# Side-chain requirements for a minibinder against a DUF424 protein

The site considered here, on a DUF424 domain-containing protein from Candidatus Woesearchaeota, posed a problem of mixed chemistry. Its strands and neighbouring helices and loops presented aliphatic and aromatic side chains among charged groups and exposed backbone. A binder had to cover nonpolar surface while compensating any polar groups that it removed from water.

The target sequence was: MSFVVTRKDLPEGSILVITDKEVLGKVFVEGKKQLDLSKPFYHGEEKTIEKIKEEIKSTYILHLSGENSVSLGVELGLVDNNRIIWIQNVPHAEVVLEKWS

The starting design, a helical minibinder of 85 residues, was: MKKYKSFEELFKEMKKAMKNASDEEKVEILQFYISLLLELHKKGKFNKADLKKFLKYIDEGFKSKKQKELIEKYVDIEYFLNYIK

The predicted pose of the binder on its target:
Amino acid sequence: MSFVVTRKDLPEGSILVITDKEVLGKVFVEGKKQLDLSKPFYHGEEKTIEKIKEEIKSTYILHLSGENSVSLGVELGLVDNNRIIWIQNVPHAEVVLEKWS
Amino acid sequence: MKKYKSFEELFKEMKKAMKNASDEEKVEILQFYISLLLELHKKGKFNKADLKKFLKYIDEGFKSKKQKELIEKYVDIEYFLNYIK
Repeated sequence: MSFVVTRKDLPEGSILVITDKEVLGKVFVEGKKQLDLSKPFYHGEEKTIEKIKEEIKSTYILHLSGENSVSLGVELGLVDNNRIIWIQNVPHAEVVLEKWS
Repeated sequence: MKKYKSFEELFKEMKKAMKNASDEEKVEILQFYISLLLELHKKGKFNKADLKKFLKYIDEGFKSKKQKELIEKYVDIEYFLNYIK
């Protein structure tokens, strides 16, 4: 299972974008809802789960696309089910990570 | 980590961050603040009038062909619109 990851660093905080390789480059449409994973926003490099967990520690905003990426976020206790949107059985979630106090 | 208590507070900070930013920097800033707006929406602090104000700012502030192309490529507007209904 492969994750494609890109990181965007801003003065206010970092965004970590994690996408399942198998859904990258695809467009999903269901009614009026669209998830366009072909956008360059999602382009990045393959990284291991270990490397992803390390990068999450310094991440302010997390974008997750695909079953494995969203499941990872749920497994780590970072993503609530009410933040997940499904389009053609592809989940997507975006969360602001609260820092420890 | 700064927590925003209202749309007006967040919107003011976004406009400040956009000042003197390059087109490439502006789209990264935009994506960052869209994520924060989603958080305000979850807390019930982002209404339809706020959304109209935000979208008007984007429409008026990103008029060039280059700016519009950068937004289409690098900003996940569609997730934002899908989530806030």

All structures and binding outcomes described here were computational estimates, and none was measured. In each round, a script made a substitution in the best design so far, termed the template, and the variant replaced that template only if it ranked higher.

## Helices 4 and 5

The first round tested K73->D in binder helix 4, where the lysine lay against target P40 and shared a main-chain hydrogen bond with target F41. The variant ranked about level with the starting design, which remained the template. Aspartate preserved both contacts, although binder S35 no longer rested on target E94. The charge reversal was probably tolerated because the hydrogen bond did not involve the side chain.

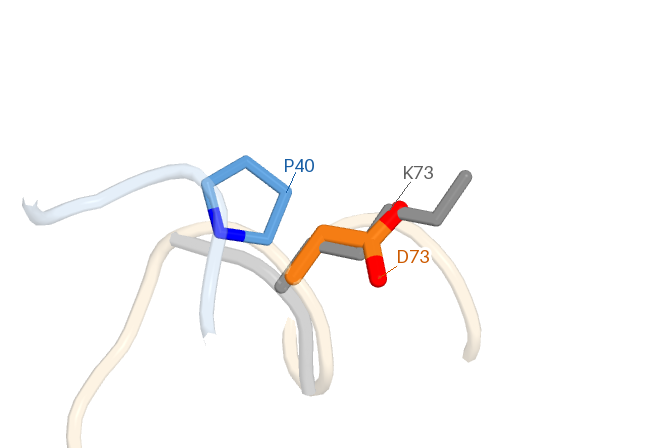
Binder K73->D beside target P40, with the old side chain in gray, the new one in orange and the target in blue. Only one of the repeated predictions is pictured each time, with dashes for its possible hydrogen bonds; only those that persist from model to model count as bonds in the text.

Round 2 made Y79->S in helix 5. The tyrosine had contacted target I85, H92, A93 and E94 and hydrogen-bonded to the backbone of target R83 and E94. The substitution was predicted to strengthen binding and was carried forward. Serine touched only target H92. Elsewhere, binder S35 lost its contacts with target E94, and binder D76 exchanged a hydrogen bond to target H92 for contact with target F41. Binder Y83, however, now made many of the contacts that had belonged to Y79, suggesting that removing one ring let the other settle into a better position.

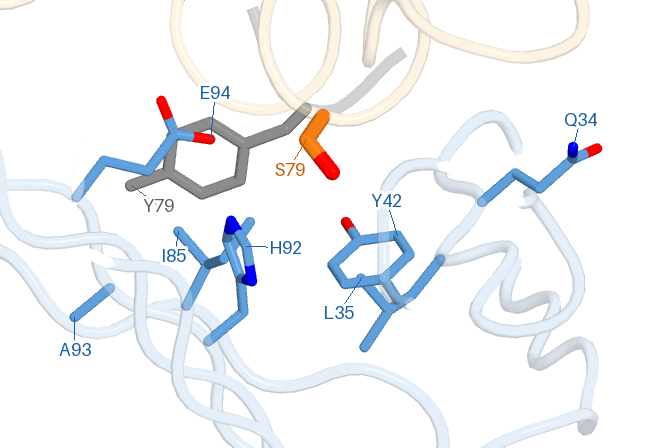
Binder Y79->S among target residues including I85, H92, A93 and E94.

That remaining tyrosine was changed in round 3, by Y83->L. In the new template it lay against target I85 and H92 and hydrogen-bonded to the backbone of target R83, H92 and E94. The variant ranked lower and was set aside. It could not be placed reliably on the target, so the lack of a hydroxyl in leucine offered only a plausible explanation.

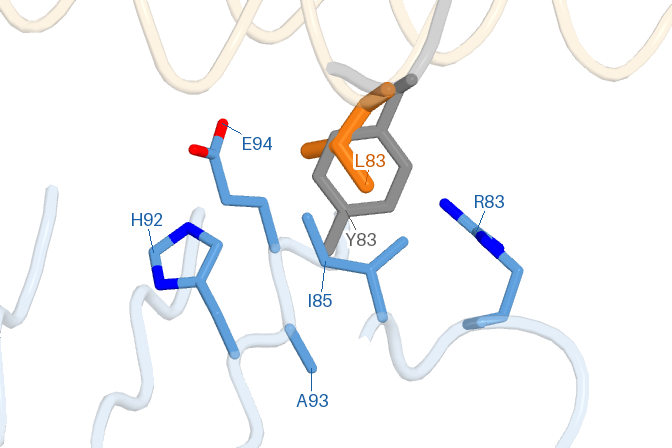
Binder Y83->L with target R83, I85, H92, A93 and E94.

## Helix 2 and the surface beneath it

Round 4 introduced K42->Y in helix 2. The lysine had formed a salt bridge with target D80 but also pressed against target R83, another positive residue. This variant ranked higher and became the template. Tyrosine kept the contact with the arginine, binder S35 gained a hydrogen bond to target H63, and binder D76 and S79 lost contact with target F41 and H92, respectively. Replacing a repelling charge with a ring, a good partner for a guanidinium group, may have outweighed the lost salt bridge.

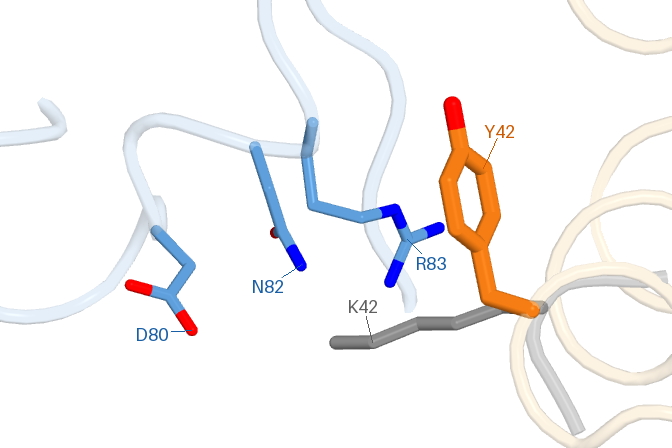
Binder K42->Y near target D80, N82 and R83.

In round 5, F32->N replaced a helix 2 ring surrounded by target L10, E12, G13, I15, Y60 and I61. Binding was predicted to weaken greatly, and the phenylalanine stayed. No dependable model of the complex emerged. A small polar amide was presumably unable to fill this largely hydrophobic patch, and would have been costly to bury there.

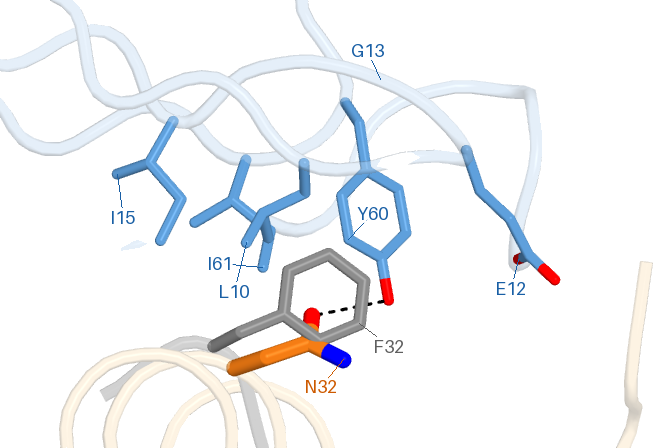
Binder F32->N amid target L10, E12, G13, I15, Y60 and I61.

The adjacent binder residue, which only grazed target E12, underwent Y33->E in round 6. The change was expected to hurt and was not kept. Glutamate found no lasting partner on the target, and the hydrogen bond from binder S35 to target H63 disappeared. Repulsion from target E12 or poorer support for helix 2 could have contributed, but the contacts did not settle the matter.

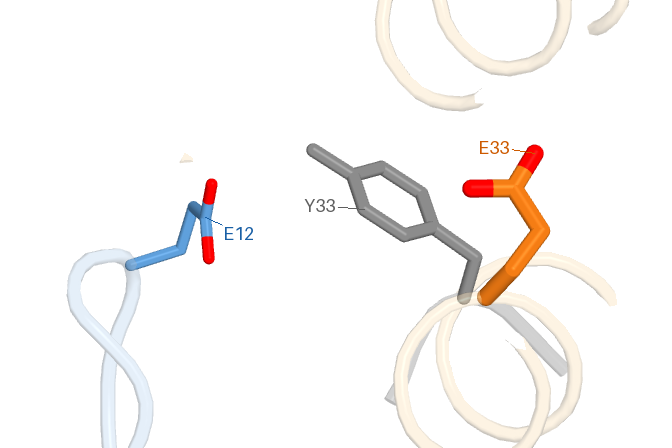
Binder Y33->E next to target E12.

## Around target R83 and H92

Round 7 examined Y83->K. At this stage the binder tyrosine covered target I85 and H92 and hydrogen-bonded to the backbone of target R83 and H92. The lysine variant ranked lower, leaving the template unchanged. Lysine did reach target I85, hydrogen-bond to H92 and form a salt bridge with E94, but the backbone bonds were gone, as was a salt bridge between binder E78 and target K39. A new ion pair on a flexible chain apparently could not replace a rigid ring that engaged the target backbone.

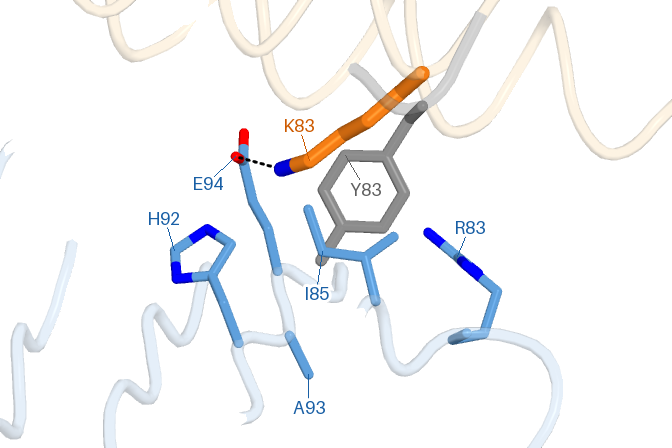
Binder Y83->K with target R83, I85, H92, A93 and E94.

Round 8 applied Y42->P to the binder tyrosine resting on target R83. Proline was predicted to weaken binding and was discarded. It made no consistent target contact, while binder Y83 lost its hold on target H92 and binder S35 its bond to target H63. A few contacts appeared elsewhere, but they seemingly did not offset the missing ring. Proline also lacks a backbone amide hydrogen and may have distorted helix 2.

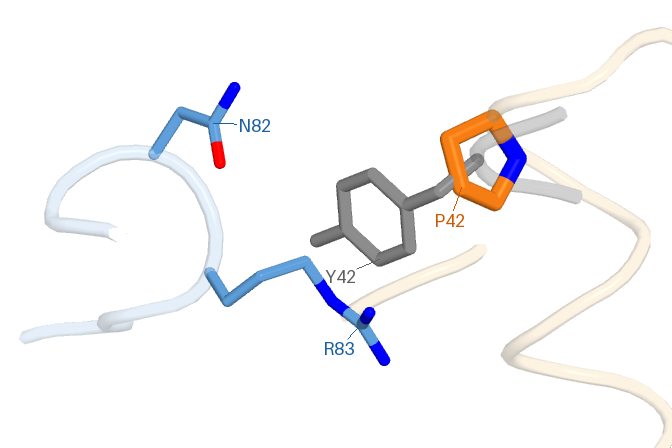
Binder Y42->P beside target N82 and R83.

Round 9 repeated Y83->L, now in the template carrying K42->Y, with the tyrosine making the same contacts as before round 7. Leucine again ranked lower and was not adopted. This time the model was interpretable, showing leucine against target I85 and E94 with no hydrogen bonds to the target backbone. Together with the lysine result, this suggested that the position needed both the flat surface and the hydroxyl of tyrosine.

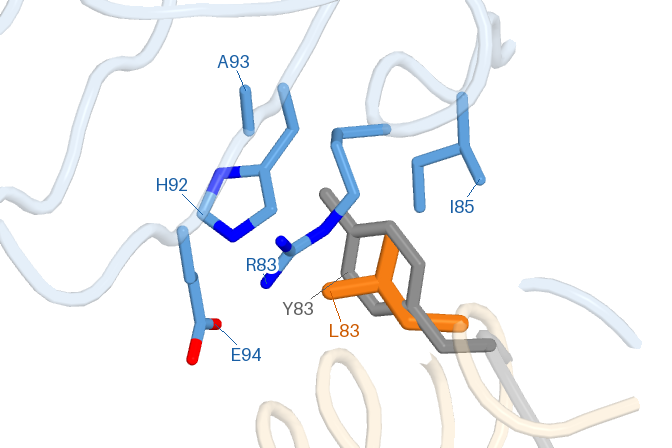
Binder Y83->L in round 9, shown with target R83, I85, H92, A93 and E94.

## The margins of the interface

In round 10, E28->V altered a helix 2 glutamate that made only glancing contact with target L10. The substitution was expected to help, and it entered the template. Valine sat against that leucine, probably because its compact hydrocarbon suited the surface better than a carboxylate did. Binder Q31 also reached target I15, binder E39 hydrogen-bonded to the backbone of target V96, and binder D76 regained target F41, although the bond from binder S35 to target H63 was lost.

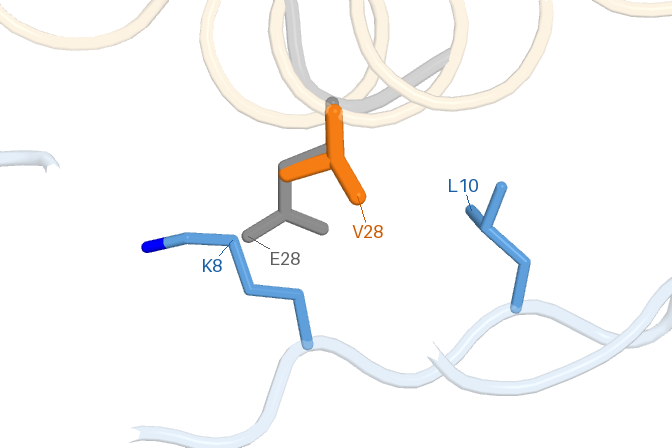
Binder E28->V alongside target K8 and L10.

Round 11 made Y74->D in helix 4, where the ring had leaned on target P40. The design ranked lower, so tyrosine was retained. Aspartate only brushed target P40 and F41. Aromatic rings associate favorably with proline, and losing that pairing likely cost more than was gained from new hydrogen bonds between binder S79 and target H92 and E94.

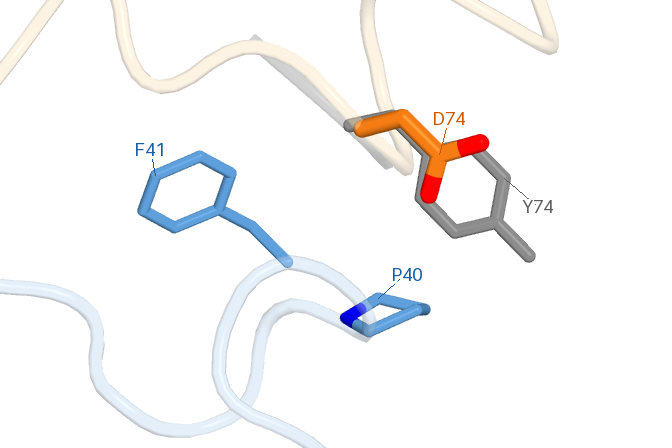
Binder Y74->D near target P40 and F41.

Binder N82, in helix 5, contacted target K33 and I85 and hydrogen-bonded to the backbone of target Q34. Its substitution in round 12, N82->M, was predicted to weaken binding and was dropped. Methionine spread across target K33, Q34, I85 and I87 but gave up the hydrogen bond, and binder D76 no longer lay against target F41 and Y42. A well-placed polar bond thus seemed more valuable here than broader nonpolar coverage.

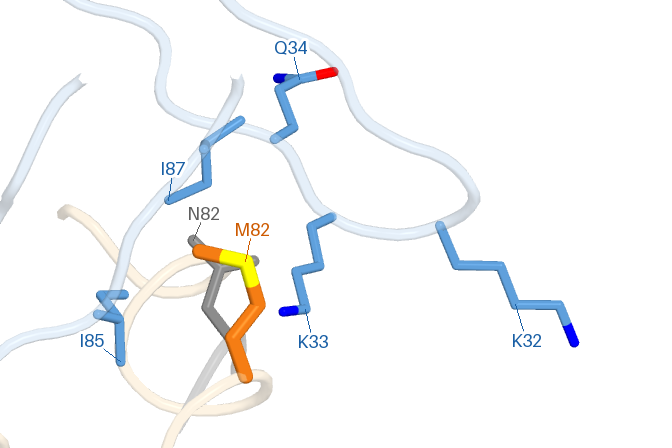
Binder N82->M among target K32, K33, Q34, I85 and I87.

## The central face of helix 2

Round 13 tested L36->D at a binder leucine that abutted target Y60. The variant ranked far lower and was rejected. Aspartate scarcely reached target Y60 and V96, and along the same helix binder I29 lost target L10, binder Q31 lost target F41, and binder E39 lost its bond to the target V96 backbone. Despite some new contacts from binder Q31 and E72, a charge on this nonpolar face appeared to unsettle much of the helix.

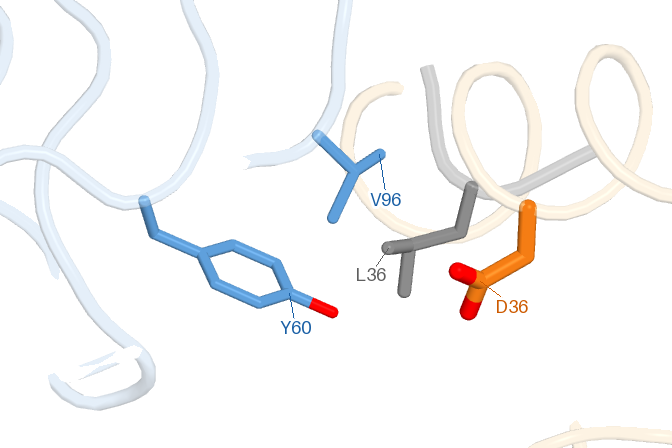
Binder L36->D with target Y60 and V96.

In round 14, Q31->V replaced a binder glutamine lying against target I15 and F41. A large loss of binding strength was predicted, and the template was kept. Valine still touched both residues, so its own contacts did not explain the result. Binder I29 and D76 lost contact with target L10 and F41, respectively, which could have reflected a shift caused by the shorter, β-branched side chain.

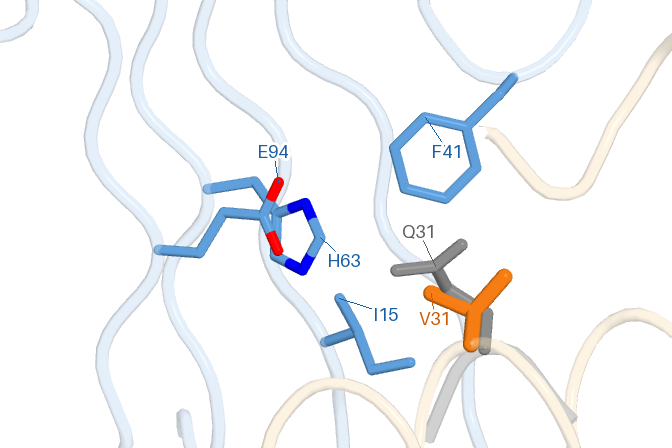
Binder Q31->V among target I15, F41, H63 and E94.

Round 15 introduced E39->L. The binder glutamate had formed a salt bridge with target R83, and it both touched target V96 and hydrogen-bonded to its backbone. Leucine was expected to hurt severely and was not carried forward. It kept the nonpolar contact with V96 but neither polar interaction, and binder N82 parted from target I85. The carboxylate was therefore the likely source of this position's value.

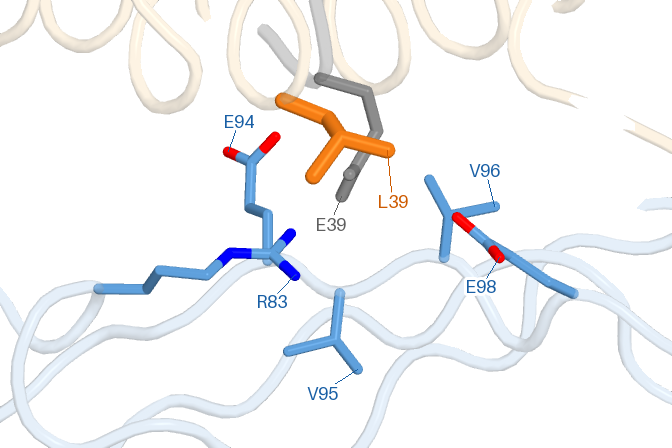
Binder E39->L near target R83, E94, V95, V96 and E98.

## The N-terminus and the early turns of helix 2

Round 16 made M1->A at the binder's N-terminus, where methionine had rested against target Y60. Predicted binding was essentially unchanged, and the template stood. Alanine had no persistent target contact. Binder I29 lost target L10 and binder E39 its bond to target V96, while binder Y42 and D76 gained hydrogen bonds to the target E94 backbone and target H63, respectively. Either these changes balanced or the terminal contact contributed little.

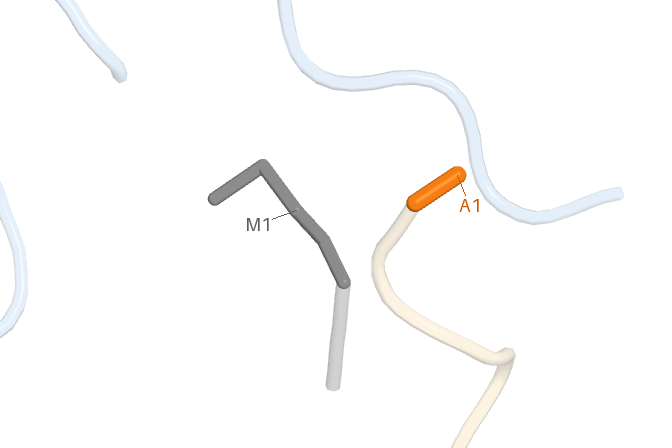
Binder M1->A, with the old binder laid onto the new pose and no target residue close enough to be drawn.

Round 17 returned to the binder glutamine facing target I15 and F41, with Q31->I. This design ranked far lower, and glutamine remained. Isoleucine touched only F41, and binder E72 and S79 lost their contacts with target K39 and H92, respectively. Valine and isoleucine are both nonpolar and β-branched, so the position may have favored an unbranched chain, a polar tip near target H63 and E94, or both.

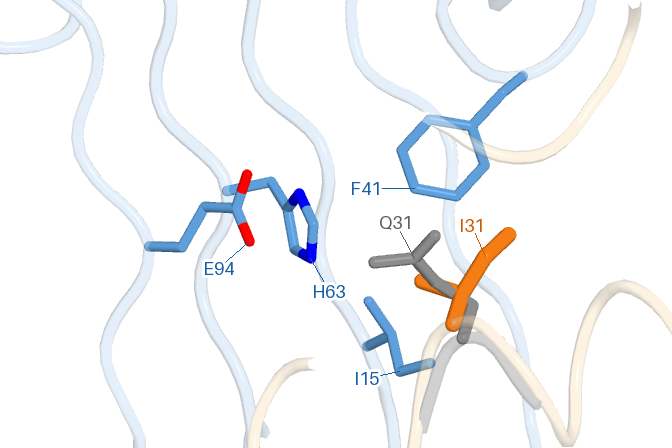
Binder Q31->I among target I15, F41, H63 and E94.

In round 18, I29->V shortened a binder side chain that met target L10. The ranking hardly moved, and the substitution was not retained. Valine made only marginal contact with the leucine, while binder D76 gained a hydrogen bond to target H63. With binder V28 and F32 also covering target L10, the missing carbon was probably dispensable.

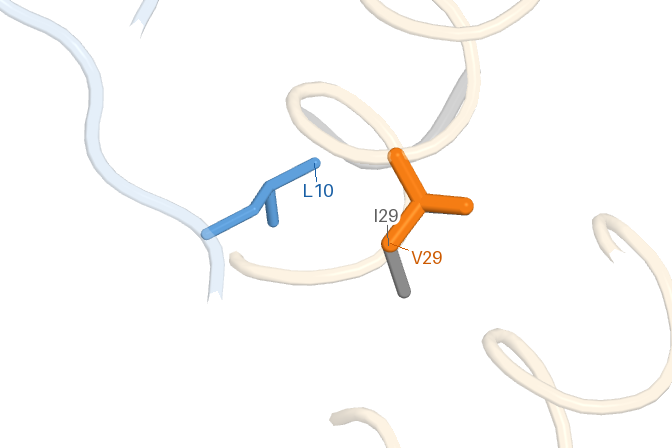
Binder I29->V beside target L10.

## The assembled interface

The best design overall arose in round 10 and carried E28->V/K42->Y/Y79->S. It ranked far higher than the starting design, and its interface was predicted with confidence.

Its sequence was: MKKYKSFEELFKEMKKAMKNASDEEKVVILQFYISLLLELHYKGKFNKADLKKFLKYIDEGFKSKKQKELIEKYVDIESFLNYIK

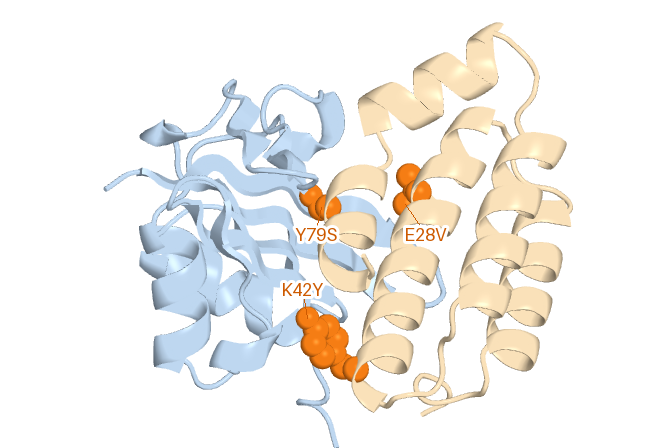
The whole final complex, with the target in pale blue, the binder in pale orange and the side chains that differ from the start as orange spheres.

The predictions favored a binder whose helix 2 presented a nonpolar face to target L10, I15, Y60 and I61, with an aromatic ring at binder position 32, leucine at 36 and a small hydrophobic residue at 28. That helix also called for glutamine at 31 and, opposite target R83, a carboxylate at 39 and tyrosine in preference to lysine at 42. Elsewhere on the binder, the preferred residues were tyrosine at 74 against target P40, asparagine at 82 and tyrosine at 83 to engage the target backbone, and a small serine at 79 that seemed to leave room for the latter ring.

Binder positions 1, 29 and 73 tolerated the substitutions tried. The predictions disfavored acidic residues at 33, 36 and 74, a small polar residue at 32, β-branched hydrophobic residues at 31, proline at 42 and lysine at 83. They also argued against exchanging the polar interactions at 39, 82 and 83 for nonpolar contact alone.